# A nanobody against an FAD-linked oxidoreductase

The starting design was a 113-residue nanobody that set all three of its binding loops (CDRs) against a mostly helical patch of an FAD-linked oxidoreductase from Actinomycetes. All structures and binding effects here came from computation rather than experiment.

Target, possibly one domain of the enzyme: MRFVEMEYAVPRAALVEALRELKSMIERSPLRVSFPVEVRTAPADDITLSTASGRDSAYIAVHLYKGTPMRRYFSAAEEIFTAHEGRPHWGKLHTRDAAYLAKAYPRFGEFTALRDRLDPDRLFANPYLRRVLGD

Starting nanobody: QVQLQESGGGLVQAGGSLRLSCAASGNTYSTYRMGWYRQAPGKEREFVAAILRSGSTTYADSVKGRFTISRDNAKNTVYLQMNSLKPEDTAVYYCASGSRTYWGQGTQVTVSS

Numbering ran sequentially along each chain, not by an antibody scheme. CDR1 lay along the target helix bearing Val16, Glu17 and Arg20, and also reached target Ala83 and Glu85. CDR2 met Glu85, a loop residue, while CDR3 hydrogen-bonded to target Glu21. Each round was compared with the baseline, the best design up to that point.

## The loops around target Glu21 and Glu85

Round 1 made R33Y/L52F/G98S. Binder Arg33 had formed a backbone hydrogen bond with target Glu17 and rested on Ala83, binder Leu52 had leaned on target Glu85, and binder Gly98 had grazed target Glu17 and Glu21. The set was predicted to impair binding severely. No reliable complex emerged, and no single replacement could be blamed.

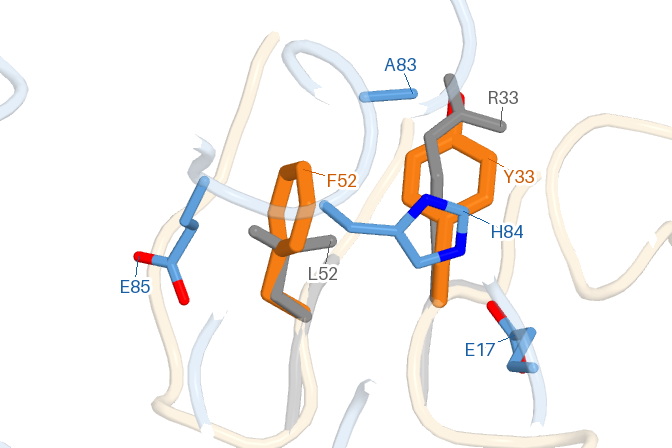
R33Y/L52F overlaid on the baseline pose near target Glu17, Ala83 and Glu85, with old side chains gray, new ones orange and target residues blue. These views use one predicted model apiece and draw its polar contacts as dashes; only those that persist from model to model count as bonds in the text.

Round 2 tried S99Y, at a serine that hydrogen-bonded to target Glu21. Predicted affinity was far lower. The variant had no dependable pose, so it was unclear why tyrosine fared poorly in this background.

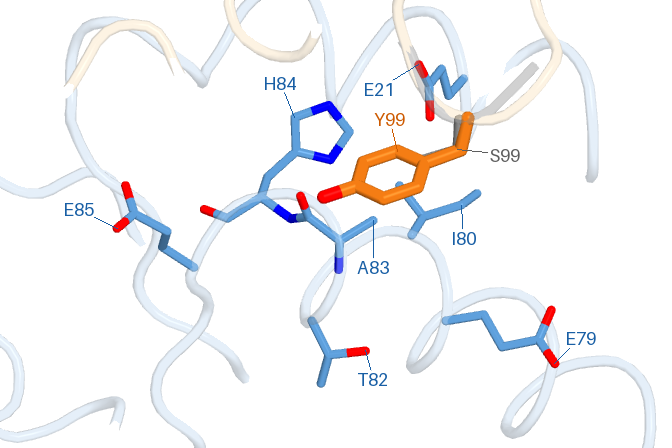
S99Y overlaid on the baseline pose near target Glu21, Glu79, Ile80 and Ala83.

In round 3, L52P replaced the leucine resting on target Glu85. By the model, this variant was much less likely to bind, and its placement was uncertain. Proline may have distorted CDR2 while removing a contact.

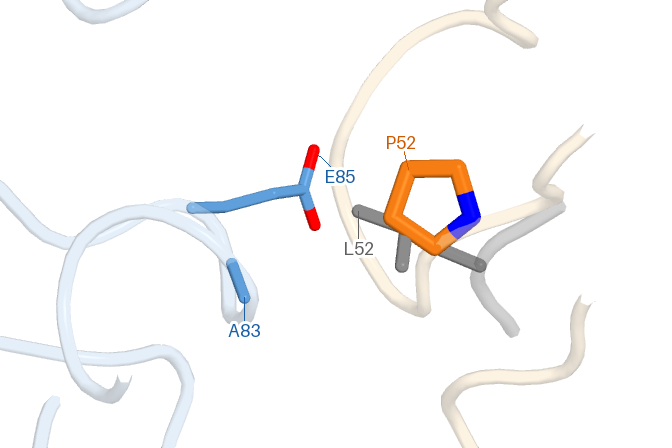
L52P overlaid on the baseline pose beside target Ala83 and Glu85.

Round 4 combined R53K/S54N/S99G. The arginine had brushed target Ala13, and the serines had hydrogen-bonded to target Glu85 and Glu21, respectively. The combination was predicted to be highly deleterious and gave no credible pose. Disturbed bonding to those glutamates was one possible cause.

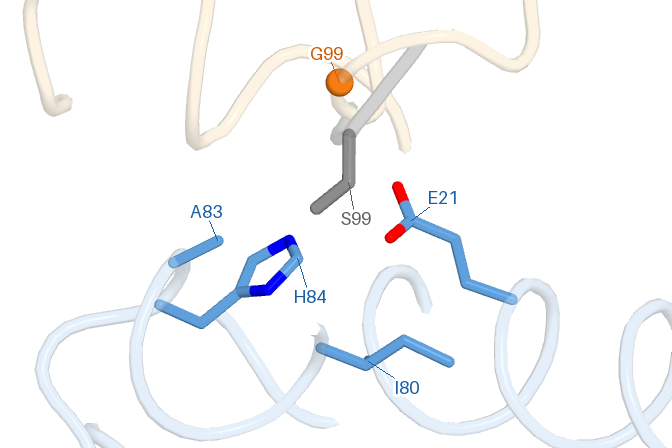
S99G overlaid on the baseline pose near target Glu21, Ile80 and Ala83.

## CDR1 and the target helix

Round 5 tested Y32F. Binder Tyr32 had nestled against target Pro11, Ala13, Ala14 and Glu17, with a backbone hydrogen bond to Glu17 and a further bond to Glu85. The replacement was predicted to diminish binding sharply, leaving the pose unresolved. Since phenylalanine lacks only the hydroxyl, that group's bond to target Glu85 probably mattered.

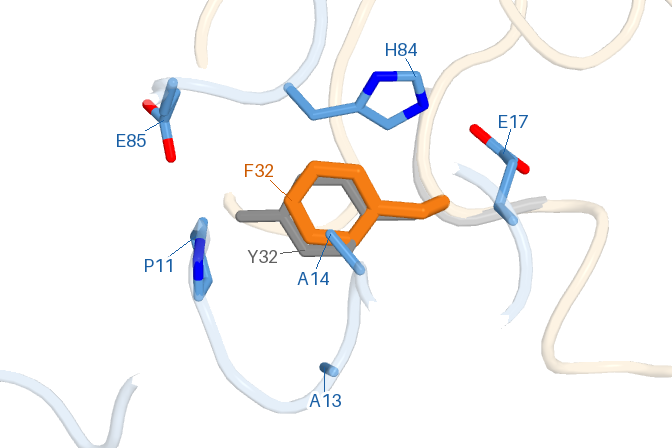
Y32F among target Pro11, Ala13, Ala14, Glu17 and Glu85.

Round 6, S30E/T31H/S99M, altered residues that had hydrogen-bonded to target Arg20, Glu17 and Glu21, respectively. Predicted affinity was much lower. Glutamate can pair with arginine, but no trustworthy structure showed whether it did, or which replacement was costly.

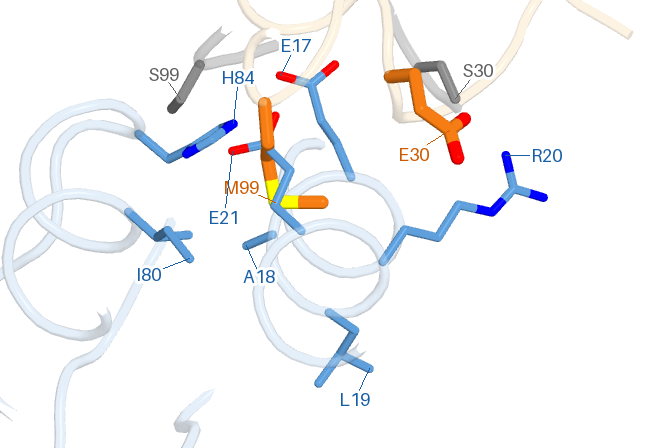
S30E/S99M overlaid on the baseline pose near target Glu17, Arg20 and Glu21.

Round 7 made Y29F, where the tyrosine had lain against target Val16 and shared a main-chain hydrogen bond with target Glu17. This was predicted to impair binding. The pose became uncertain, and the old contacts offered no explanation, since none clearly required the hydroxyl.

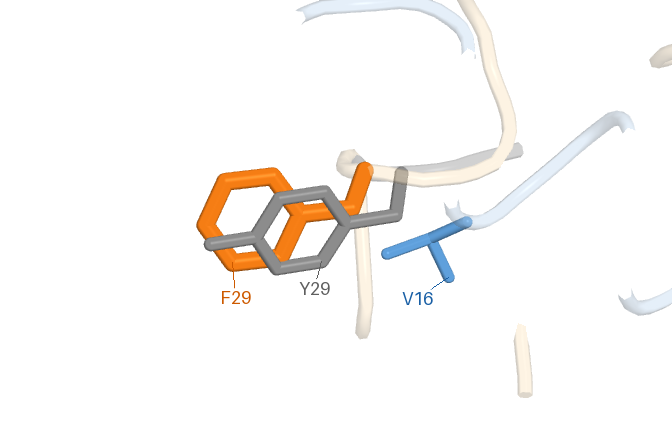
Y29F beside target Val16.

Round 8 made Y29H, at the same tyrosine contacting target Val16 and Glu17. It was predicted to improve binding and became the baseline. Binder His29 kept no stable contact with the target, so the benefit may have been indirect, perhaps through loop shape.

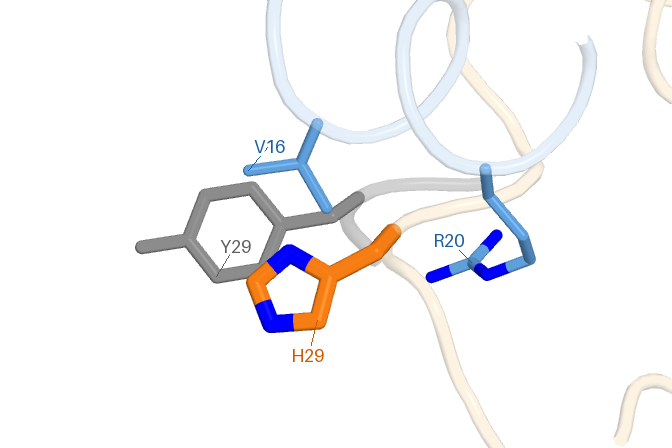
Y29H near target Val16 and Arg20.

## CDR2, CDR3 and their neighbors

Round 9 introduced Y32L/L52V/S99D. The tyrosine had kept its contacts and now also touched target His84, the leucine lay on target Glu85, and the serine bonded to target Glu21. The variant was far less likely to bind, by the model, and could not be placed reliably. Losing the tyrosine hydroxyl and putting an acid beside target Glu21 were both plausible costs.

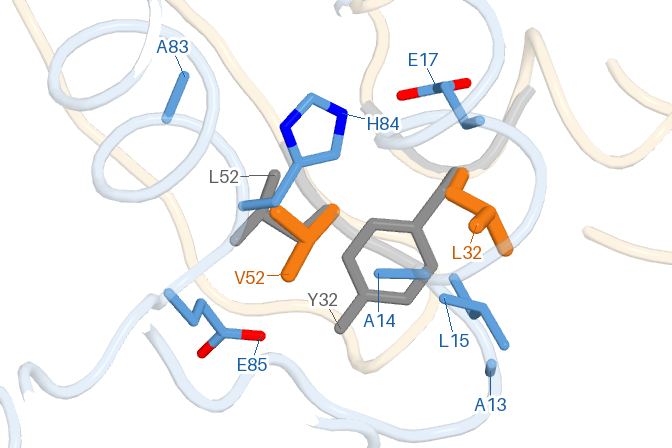
Y32L/L52V overlaid on the baseline pose near target Ala13, Glu17 and Glu85.

Round 10 tried S56Y/G98Y/T101Y. The serine had skimmed target Glu85, the glycine had grazed target Glu17 and Glu21, and the threonine had hydrogen-bonded to Glu21. Together they were predicted to be strongly deleterious. No convincing pose remained, possibly because three added rings crowded the interface.

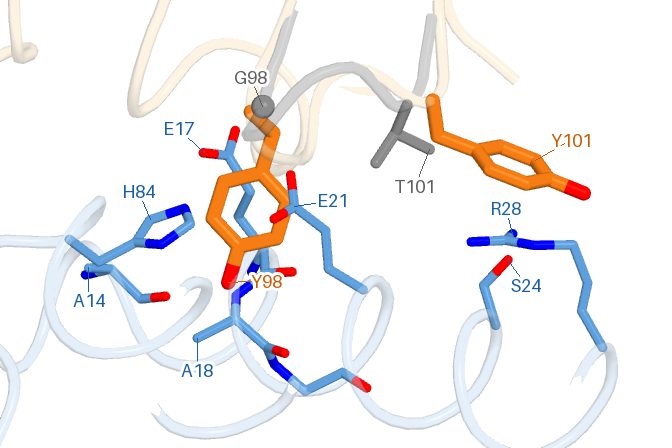
G98Y/T101Y overlaid on the baseline pose near target Glu17, Glu21 and Ser24.

Round 11, L52M, again replaced the leucine lying against target Glu85. It was predicted to boost binding and joined Y29H in the baseline. Binder Met52 kept the contact, and binder Ser56 gained a hydrogen bond to the same glutamate. The flexible, unbranched methionine may have let CDR2 settle more closely.

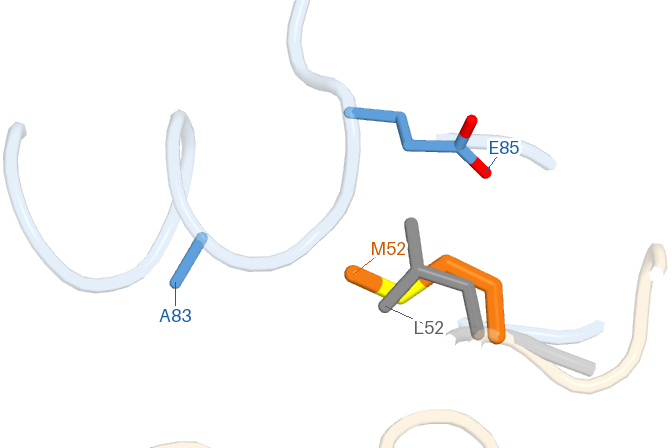
L52M beside target Ala83 and Glu85.

Round 12 made G98P/S99G/T101S. The glycine had lightly touched target Glu17 and Glu21, while the serine and threonine had both hydrogen-bonded to Glu21. Predicted affinity was far lower, with no well-defined complex. A rigid proline beside a flexible glycine could have reshaped CDR3.

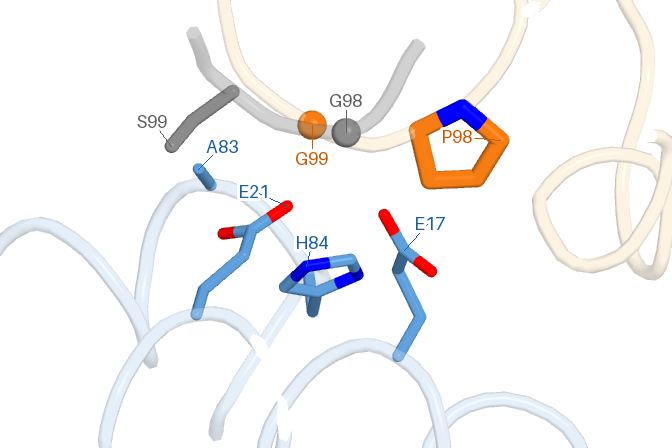
G98P/S99G near target Glu17, Glu21, Ala83 and His84.

In round 13, R53W replaced an arginine that, in this baseline, hydrogen-bonded to the backbone of target Ala13. It was predicted to diminish binding greatly. The new contacts could not be established, but this baseline may have relied on that bond.

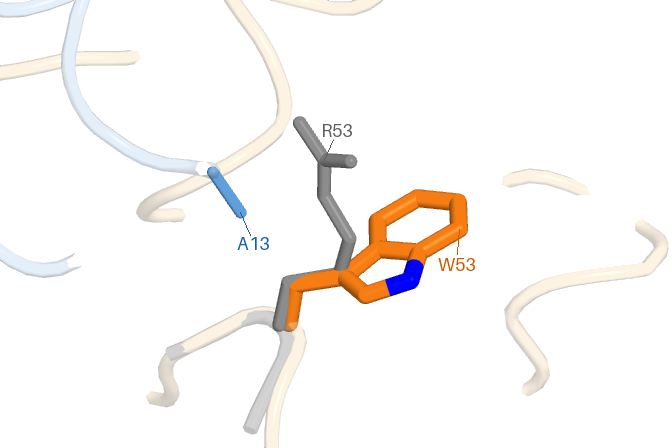
R53W overlaid on the baseline pose beside target Ala13.

Round 14 tested Y102G, at a tyrosine in only glancing contact with target Arg20. It was predicted to impair binding severely and left the pose in doubt. So slight a contact did not explain the loss; the ring may instead have supported CDR3 itself.

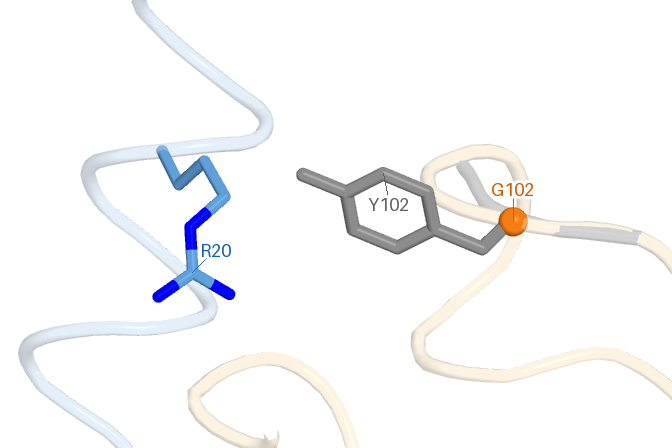
Y102G overlaid on the baseline pose beside target Arg20.

## Positions across all three loops

Round 15 combined H29Y/T58D/S99Y. Neither the histidine nor the threonine had held a lasting target contact, while the serine had hydrogen-bonded to target Glu21. The set was predicted to be beneficial and became the baseline.

Binder Tyr29 again lay on target Val16, and binder Asp58 formed a salt bridge with target Lys103. Binder Tyr99 kept a backbone hydrogen bond to target Glu21 and settled against target Glu79, Ile80 and Ala83. Binder Thr31 and Thr57 gained backbone hydrogen bonds to target Glu17 and Lys103, respectively. Meanwhile, binder Ser30 lost its contacts with target Val16 and Arg20, and binder Tyr32 left target His84.

The charge pair and the broader packing may have outweighed those losses, though no replacement could be credited alone. S99Y by itself had been predicted to be highly deleterious, and H29Y reversed an earlier gain, so their effects probably depended on the surrounding sequence.

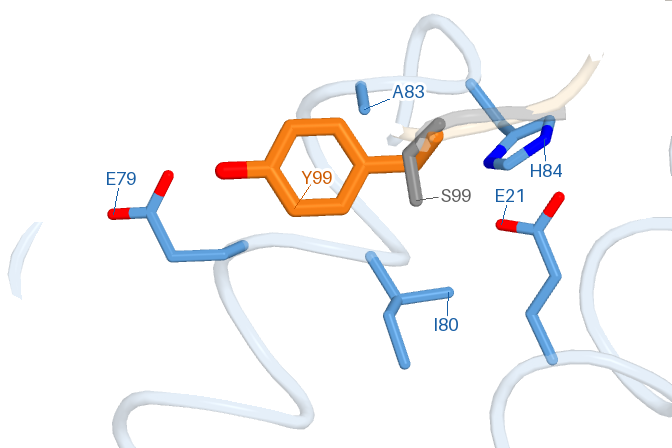
S99Y among target Glu21, Glu79, Ile80 and Ala83.

Round 16 made T31H/R53W/T101I. Binder Thr31 had formed a backbone hydrogen bond with target Glu17, binder Arg53 now only brushed target Ala13, and binder Thr101 had hydrogen-bonded to target Glu21. The set was predicted to be roughly neutral and was not kept.

The histidine only grazed target Glu17, the tryptophan found no stable partner, and the isoleucine rested on target Glu21. Binder Thr57 lost its bond to target Lys103. R53W may have been tolerated here because the arginine no longer supplied a hydrogen bond, although its companions could also have compensated.

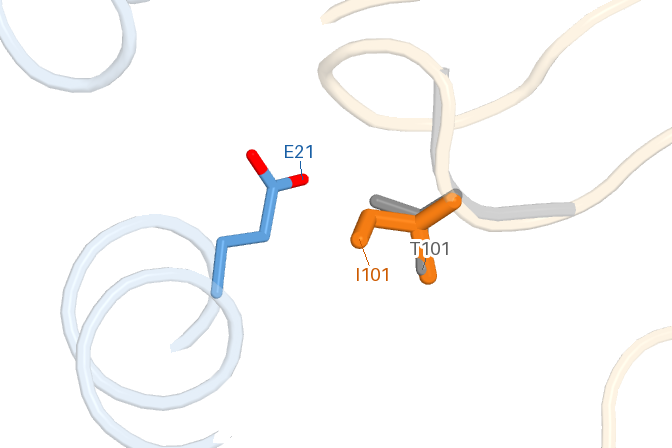
T101I beside target Glu21.

## The whole interface

The best design came from round 15 and differed from the start by L52M/T58D/S99Y. Its predicted affinity was far higher than the starting nanobody's, and its interface was modelled with moderate confidence.

Final nanobody: QVQLQESGGGLVQAGGSLRLSCAASGNTYSTYRMGWYRQAPGKEREFVAAIMRSGSTDYADSVKGRFTISRDNAKNTVYLQMNSLKPEDTAVYYCASGYRTYWGQGTQVTVSS

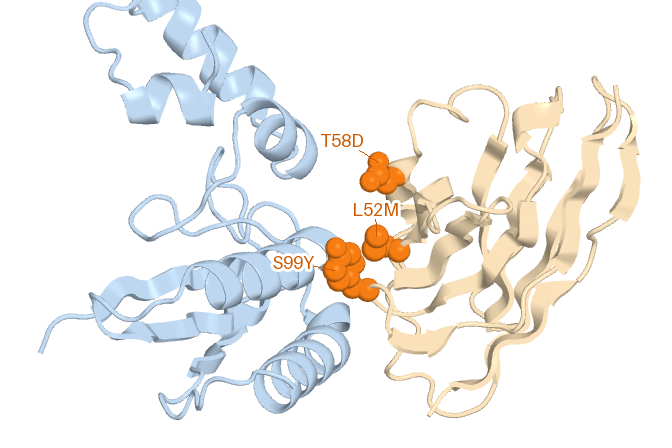
The final complex, with the target pale blue, the binder pale orange and side chains that differ from the start as orange spheres.

The predictions favored a binder that offered hydrogen bonds to target Glu17, Glu21 and Glu85, with packing around them. In CDR1, that meant tyrosine at position 32, its ring against target Pro11, Ala13 and Ala14 and its hydroxyl toward Glu85, flanked by backbone bonds from binder Thr31 and Arg33. In CDR2, it meant a flexible hydrophobic methionine at 52 and a small polar serine at 54, both on target Glu85. As part of one combination, the predictions also favored an acid at binder position 58 facing target Lys103 and an aromatic ring at binder position 99 against the target helix bearing Ile80.

They disfavored phenylalanine at binder positions 29 and 32, proline at 52 and glycine at 102, as well as every combination that replaced binder Gly98. Preferences at binder positions 29, 53 and 99 appeared to depend on context, so a prediction made there on one baseline was a poor guide to another.